The target is a DUF6471 domain-containing protein from Arcobacteraceae.

Target sequence: MSIKLEEYAKNKIRSEMKMRKITTKEMCDLLDEKLGIKLKPQSFNNKISRSDFRATFFFECMYAIGVKSIQIEIDEIEFNEKTEGGNSNVKI

Starting minibinder: MSLYEYYAKKYGGNIKKVNVNFGEGESEESWIEQLIQLALFFQELMRRVSKSSYSEEEKEELKEFLEEQKIDSVRFFLRLLEKFLASQ

Here is the predicted structure of the unmutated complex.
């Protein structure tokens, strides 16, 4: 099941890391140091590329790299619409 | 009137955005308001799922997912609040 929340979170994580010039290894070190989260750099990259994470992982990453605040607008997190009859053209 | 009820009335159930603060320097009241706004934000997402064109089974799955995200997110910010209070 896919919703735009995961896509928003992935893009925000990547952009904030790029802006702060934080490598994947540095992110993983910060997650461990600040939150006790053990994650290898390859596992982090897999989570991001597959959008395989919960909302708390997004918040954990933002906190770890020193983001002070973010604003989330609900219209940027709109759900995929499906046609009647069970077809899902959005996933195609 | 509980704090939850106060802020739910203040925002009218029409939350269109939430400001999430990770930083220090905020009051305990500001943190509590943030937690309530976050919970209300997830509740508005669930309300939009209920009005969507998804099947009833998909709506239930999405609302269960969003409820889990709401709970997990609130717990995360409660941990941050505990750290803030411990640093006072």
């Amino acid at each position: 099941m896919s919703i735009k929340l995961e896509e928003y979170a992935k893009n925000k994580i990547r952009s904030e890391m790029k802006m702060r010039k934080i490598t994947t290894k540095e992110m993983c070190d910060l997650l461990d140091e600040k939150l006790g989260i053990k994650l290898k750099p390859q596992s982090f990259n897999n989570k991001i590329s597959r959008s395989d994470f919960r909302a708390t992982f997004f918040f954990e990453c933002m906190y770890a790299i020193g983001v002070k605040s973010i604003q989330i607008e609900i219209d940027e997190i709109e759900f995929n619409e499906k046609t009647e009859g069970g077809n899902s053209n959005v996933k195609i | 009137m509980s704090l939850y009820e106060y802020y739910a009335k203040k925002y009218g159930g029409n939350i269109k955005k939430v400001n999430v603060n990770f930083g220090e320097g905020e009051s305990e009241e500001s943190w509590i308001e943030q937690l309530i706004q976050l919970a209300l934000f997830f509740q508005e997402l669930m309300r939009r799922v209920s009005k969507s064109s998804y099947s009833e089974e998909e709506k239930e799955e999405l609302k269960e997912f969003l409820e889990e995200q709401k709970i997990d997110s609130v717990r995360f910010f409660l941990r941050l609040l505990e750290k803030f209070l411990a640093s006072q």

Every structure and outcome here is a computed view of the interface, not a laboratory measurement.

## Mutant 1: position 76

p.Phe76Trp probably improves binding over the starting design. In the binder's third helix, Phe76 rests against target Phe59 and Glu60. Tryptophan keeps both and also reaches target Thr56 and Tyr63, although binder Gln69 stops leaning on target Ala55. The larger ring appears to cover this helical face of the target more fully. This mutant becomes the baseline, the best design so far, on which the next mutation is made.

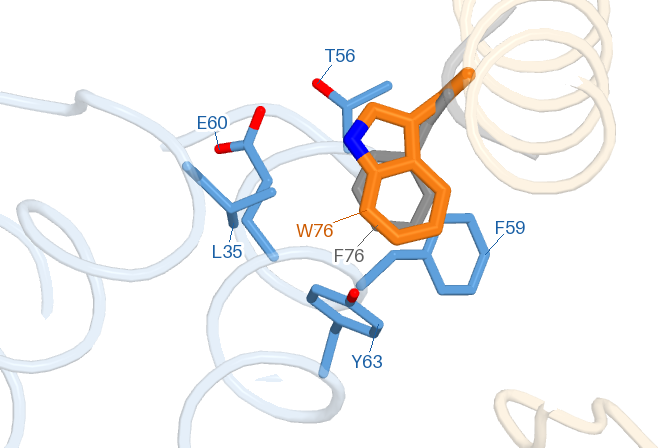
Binder p.Phe76Trp beside target Thr56, Phe59, Glu60 and Tyr63, with the old side chain in gray, the new one in orange and target residues in blue. Here and below, any dashes link polar atoms that lie close in one sampled model; the text follows the consensus of the predictions, so the two can differ.

## Mutant 2: position 22

With p.Phe22Met, predicted affinity is lower than the baseline's. Binder Phe22, in a loop after the first strand, nestles among target Phe59, Met62, Tyr63, Val67, Lys68 and Ile70. Methionine keeps the backbone hydrogen bond to target Lys68, but its side chain meets only Phe59, Met62 and Tyr63. A slim, flexible chain seems to fill this hydrophobic site less well than a ring, and phenylalanine stays.

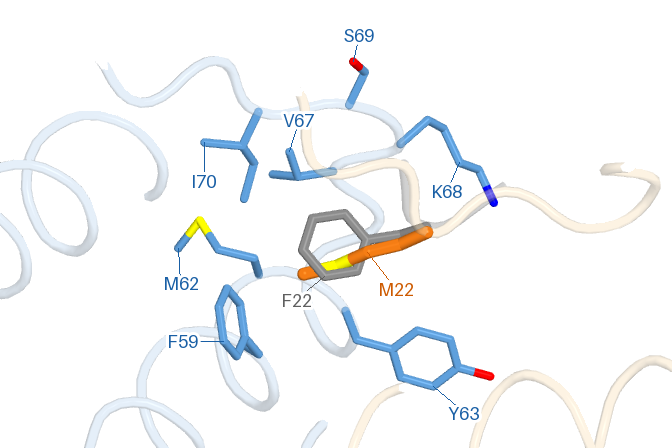
Binder p.Phe22Met among target Phe59, Met62, Tyr63, Val67, Lys68 and Ile70.

## Mutant 3: position 44

The predicted effect of p.Glu44Gln on binding is strongly unfavorable. Binder Glu44, in the second helix, lies against target Ile74. Glutamine has nearly the same shape without the charge, yet the mutant cannot be placed on the target with confidence. The nonpolar contact with Ile74 does not explain so large a change. The baseline stands.

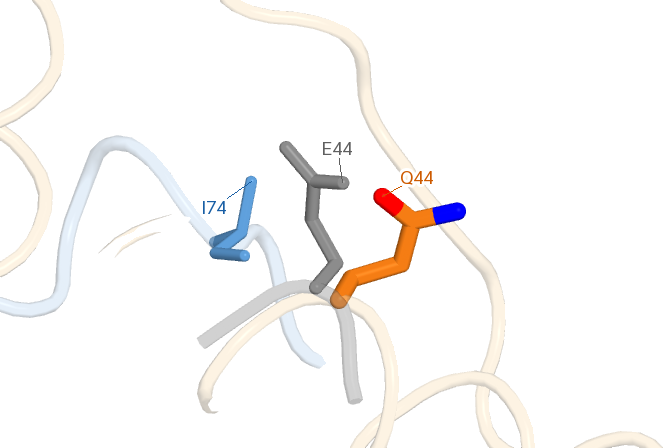
Binder p.Glu44Gln near target Ile74, overlaid on the baseline's pose.

## Mutant 4: position 77

p.Phe77Glu probably impairs binding. Phe77, in the binder's third helix, sits against target Phe59, whereas glutamate makes no consistent contact with the target. A carboxylate is costly to strip of water and is likely a poor partner for that aromatic ring. The mutation is dropped.

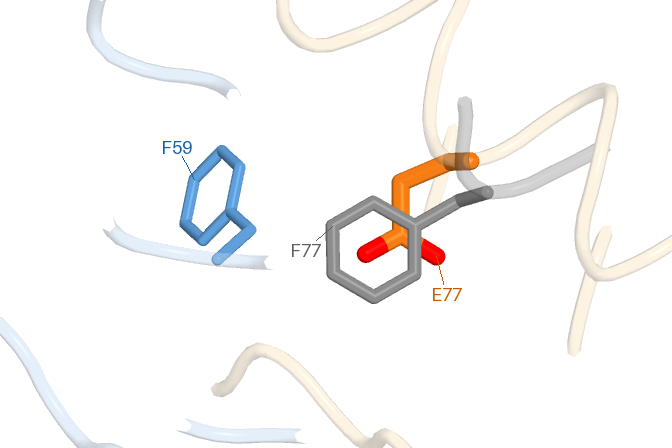
Binder p.Phe77Glu beside target Phe59.

## Mutant 5: position 22

For p.Phe22Lys, modelled affinity falls far below the baseline's. The loop's phenylalanine contacts the target site around Phe59, Met62 and Ile70, but with lysine no reliable binding arrangement emerges. Like methionine, lysine lacks the ring, and it also brings a charge to largely hydrophobic surroundings, which may explain the larger loss. Binder Phe22 remains.

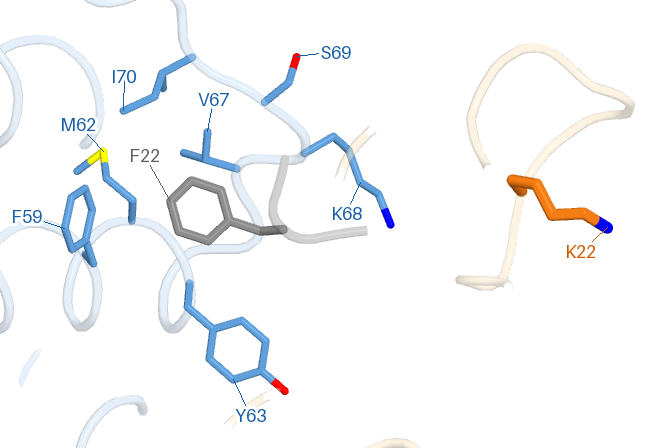
Binder p.Phe22Lys, overlaid on the baseline's pose, among target Phe59, Met62, Tyr63, Val67 and Ile70.

## Mutant 6: positions 15 and 83

Together, p.Ile15Val + p.Lys83Leu have a strongly unfavorable predicted effect on binding. In the baseline, binder Ile15, in a loop, just grazes target Ile74, and binder Lys83, in the third helix, brushes target Lys34, Leu35 and Tyr63. One mutation shortens a hydrophobic side chain, the other removes a charge, and the placement of the binder becomes uncertain. Such light contacts do not account for the loss, and it cannot be assigned to either mutation alone. Neither is kept.

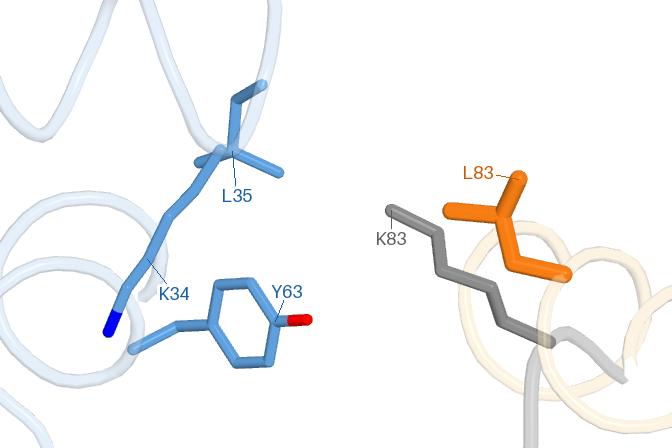
Binder p.Lys83Leu near target Lys34, Leu35 and Tyr63.

## Mutant 7: position 77

p.Phe77Tyr is expected to impair binding severely. Tyrosine adds only a hydroxyl, yet the contact between this helix position and target Phe59 no longer holds. Binder Asn19 also eases away from target Gln71, while binder Phe22 picks up target Ser69. Taken with the glutamate result, this suggests that the position tolerates polar groups poorly, though the contacts do not show why tyrosine fares worse. The baseline is unchanged.

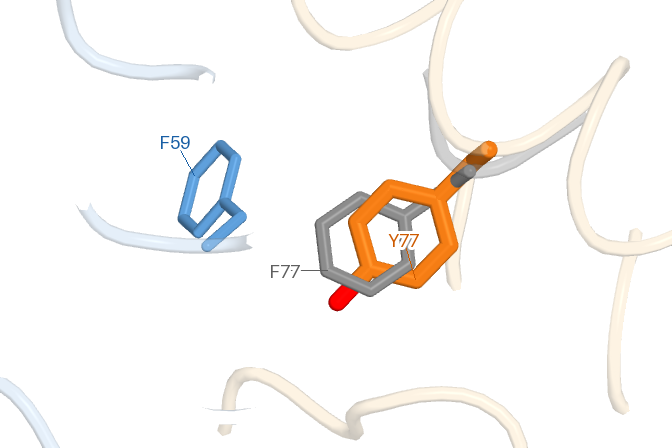
Binder p.Phe77Tyr beside target Phe59.

## Mutant 8: position 41

With p.Phe41Asp, predicted affinity is much lower. From the binder's second helix, Phe41 covers target Ile72, Ile74 and Ile77; with aspartate, the complex has no dependable arrangement. A short, charged side chain presumably leaves these isoleucines uncovered and may also unsettle the binder's own core. Phenylalanine is retained.

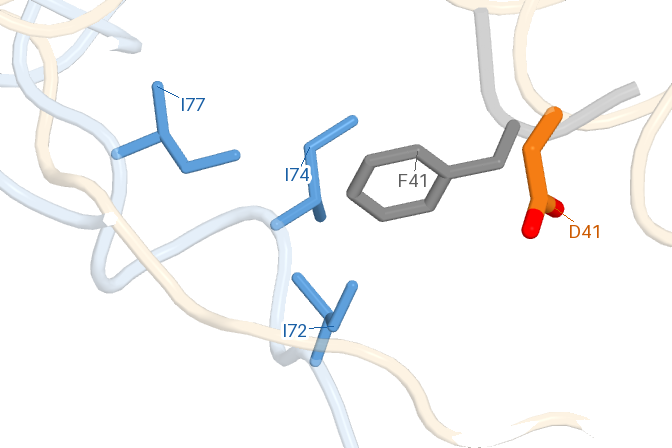
Binder p.Phe41Asp, overlaid on the baseline's pose, facing target Ile72, Ile74 and Ile77.

## Mutant 9: position 73

The computed effect of p.Ser73Thr on binding is about neutral. Binder Ser73, in the third helix, only skims target Ala55, Thr56 and Phe59. Threonine sits more firmly against Phe59, and binder Gln69 regains its packing with target Ala55. There seems to be room for the extra methyl group but little to gain from it, so the baseline keeps serine.

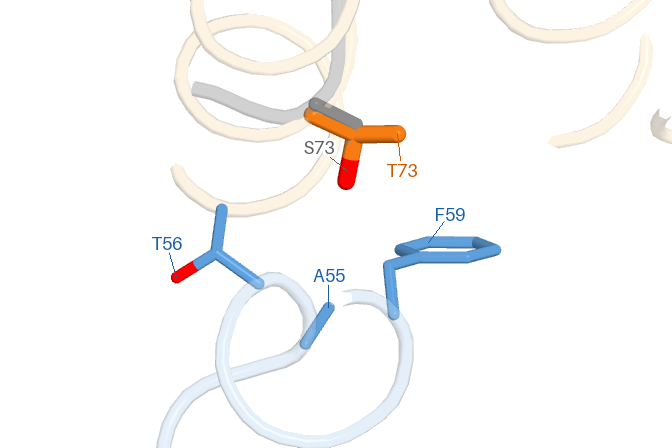
Binder p.Ser73Thr near target Ala55, Thr56 and Phe59.

## Mutant 10: position 22

p.Phe22Trp probably impairs binding, and by a wide margin. Tryptophan retains the loop's contacts with target Met62, Tyr63, Val67, Lys68 and Ile70 and adds a hydrogen bond to the Val67 backbone, but it loses target Phe59. The bulkier ring may be unable to sit as phenylalanine does. Alongside methionine and lysine, this points to a site selective for shape as well as hydrophobicity. Binder Phe22 stays.

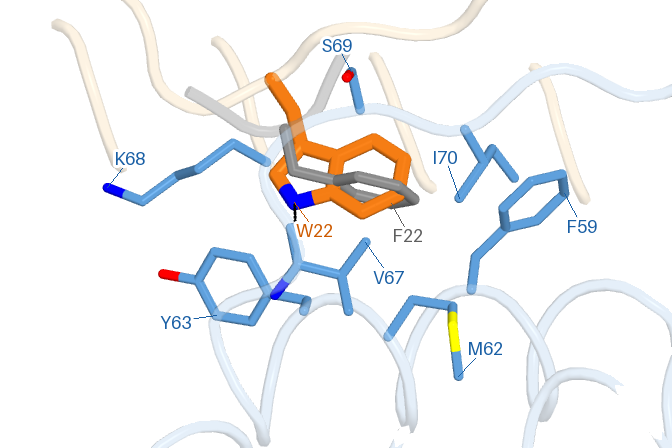
Binder p.Phe22Trp among target Phe59, Met62, Tyr63, Val67, Lys68 and Ile70.

## Mutant 11: position 62

For p.Leu62Tyr, predicted affinity is higher than the baseline's. Binder Leu62, in the third helix, contacts target Met1, whereas tyrosine only brushes target Leu5. Elsewhere, the hydrogen bond to the target Asn80 backbone passes from binder Tyr54 to binder Ser53, and binder Gln69 settles against target Ala55. Binder Phe41 and Leu45 lose target Ile77. The tyrosine's own contact hardly explains the gain, which may come from this wider adjustment. The baseline now carries Tyr62 and Trp76.

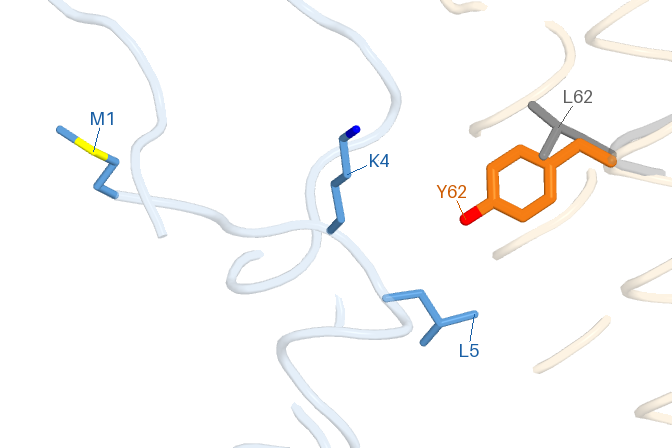
Binder p.Leu62Tyr near target Met1, Lys4 and Leu5.

## Mutant 12: position 44

The modelled effect of p.Glu44Asp on binding is strongly unfavorable. Aspartate still touches target Ile74 from the second helix. New contacts even appear: binder Lys17 forms a salt bridge with target Glu73, binder Leu45 meets target Ile77, and binder Arg48 donates a hydrogen bond to the target Ile74 backbone. None of this explains the loss. Since glutamine also fares badly, the position may need both glutamate's charge and its reach. Glu44 remains.

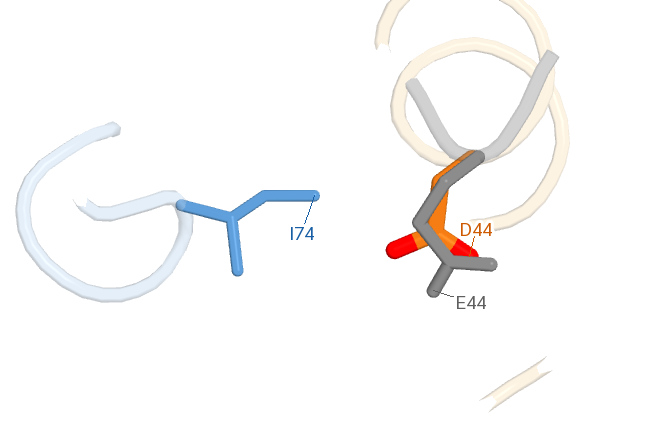
Binder p.Glu44Asp beside target Ile74.

## Mutant 13: position 76

p.Trp76Phe probably weakens binding greatly. Restoring the original helix residue, now alongside binder Tyr62, keeps target Phe59 and Glu60 but gives up Thr56 and Tyr63. Binder Ser53 and Tyr54 also lose their hold on target Asn80, while Tyr54 meets target Glu81. The reversal supports the inference that tryptophan's broader coverage matters, and the baseline keeps it.

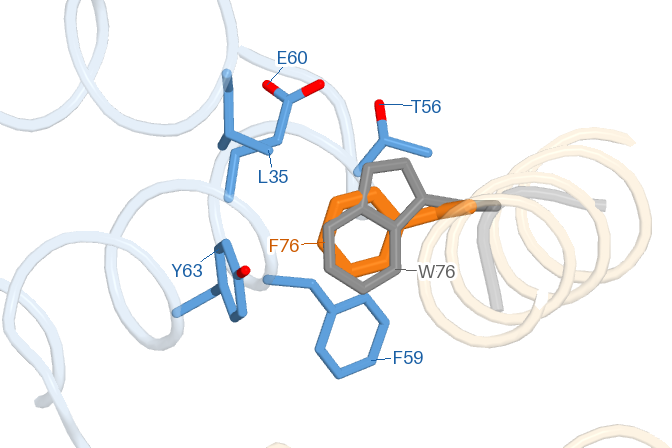
Binder p.Trp76Phe beside target Thr56, Phe59, Glu60 and Tyr63.

## Mutant 14: position 49

With p.Val49Ala, computed affinity drops far below the baseline's. Val49, in the binder's second helix, presses against Phe79 in a target loop, and the alanine mutant has no convincing bound position. Trimming valine's branches likely leaves a gap beside that ring, and might loosen the binder's helix packing too. The mutation is not kept.

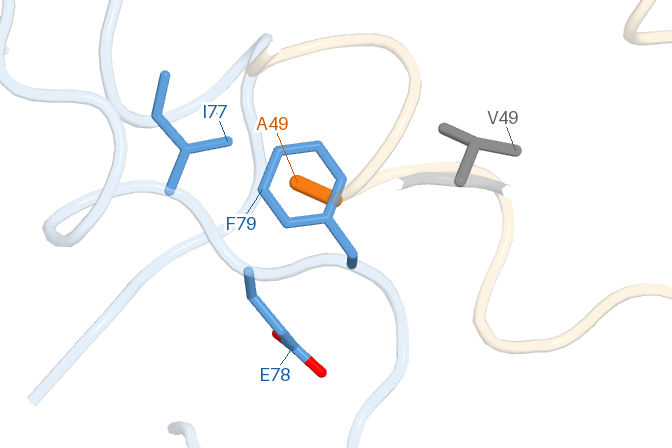
Binder p.Val49Ala, overlaid on the baseline's pose, near target Ile77, Glu78 and Phe79.

## Mutant 15: positions 15 and 17

The predicted effect of p.Ile15Met + p.Lys17Arg on binding is favorable. In the binder's loop, Ile15 scarcely reaches target Ile74, while the longer methionine lies against it. In the first strand, Arg17 keeps lysine's contacts with target Gln71 and Glu73 and adds a salt bridge to Glu73. Binder Leu45 loses target Ile74. Better hydrophobic cover and charge pairing are both plausible contributors, but neither mutation is tested alone. Both enter the baseline.

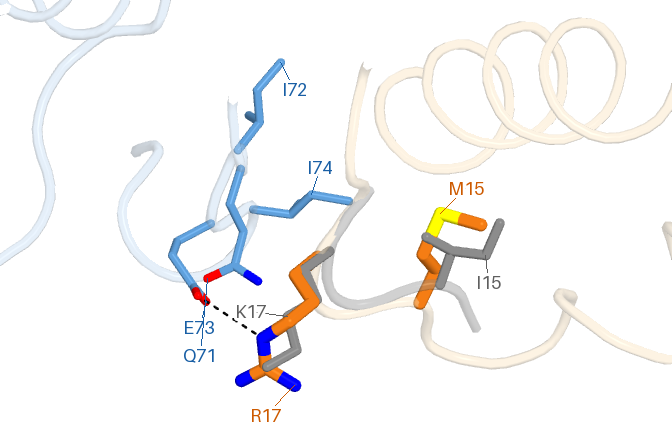
Binder p.Ile15Met + p.Lys17Arg along target Gln71, Ile72, Glu73 and Ile74.

## Mutant 16: position 19

p.Asn19Leu probably impairs binding. Asn19, in the binder's first strand, forms a hydrogen bond with target Gln71. Leucine can only rest against that glutamine, and neighboring binder Val20 loses target Phe59. A polar partner seems to suit this spot better, so asparagine stays.

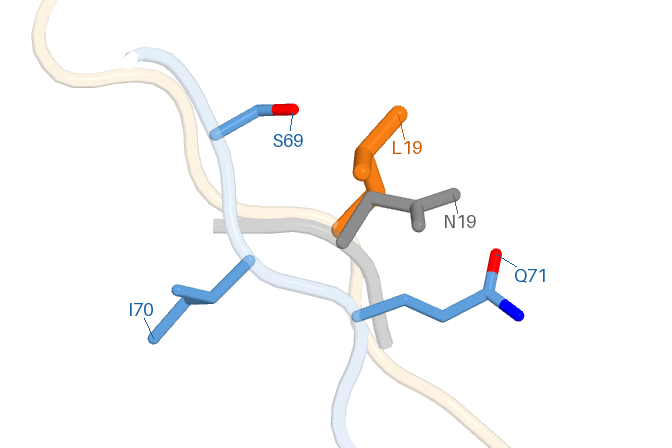
Binder p.Asn19Leu beside target Ser69, Ile70 and Gln71.

## The resulting design

The best design carries p.Ile15Met + p.Lys17Arg + p.Leu62Tyr + p.Phe76Trp. Its interface is modelled with confidence, and it is predicted to bind far better than the starting design.

Final sequence: MSLYEYYAKKYGGNMKRVNVNFGEGESEESWIEQLIQLALFFQELMRRVSKSSYSEEEKEEYKEFLEEQKIDSVRWFLRLLEKFLASQ

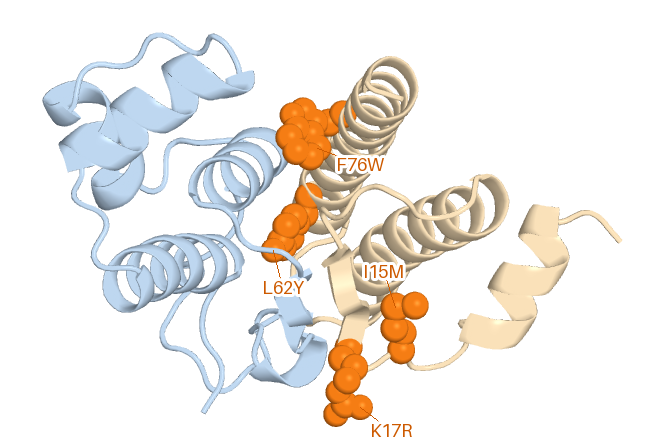
The whole final complex, with the target in pale blue, the binder in pale orange and the side chains that differ from the start as orange spheres.

## What the target wants

The predictions favor a binder that pairs with the target's strand, with backbone hydrogen bonds from binder Lys16, Val18, Val20 and Phe22 to target Ile74, Ile72, Ile70 and Lys68, respectively. Along this stretch, they favor binder Asn19 as a polar partner for target Gln71 and, as a pair, binder Met15 and Arg17 facing target Ile74 and Glu73.

Around target Phe59 and Tyr63, they favor closely fitted aromatic rings on the binder: phenylalanine at 22 and 77, and tryptophan at 76. Serine and threonine serve about equally at 73. On the binder's second helix, Phe41 covers target Ile72 and Ile74, Val49 meets target Phe79, and Arg48 pairs with target Asp75. Binder Glu44 and Tyr62 are also preferred, for reasons their contacts leave unclear.

The predictions argue against charges at binder positions 22, 41 and 77, smaller side chains at 49 and 76, and leucine at 19. Even conservative swaps, such as tryptophan at 22, tyrosine at 77, and glutamine or aspartate at 44, are expected to cost much affinity.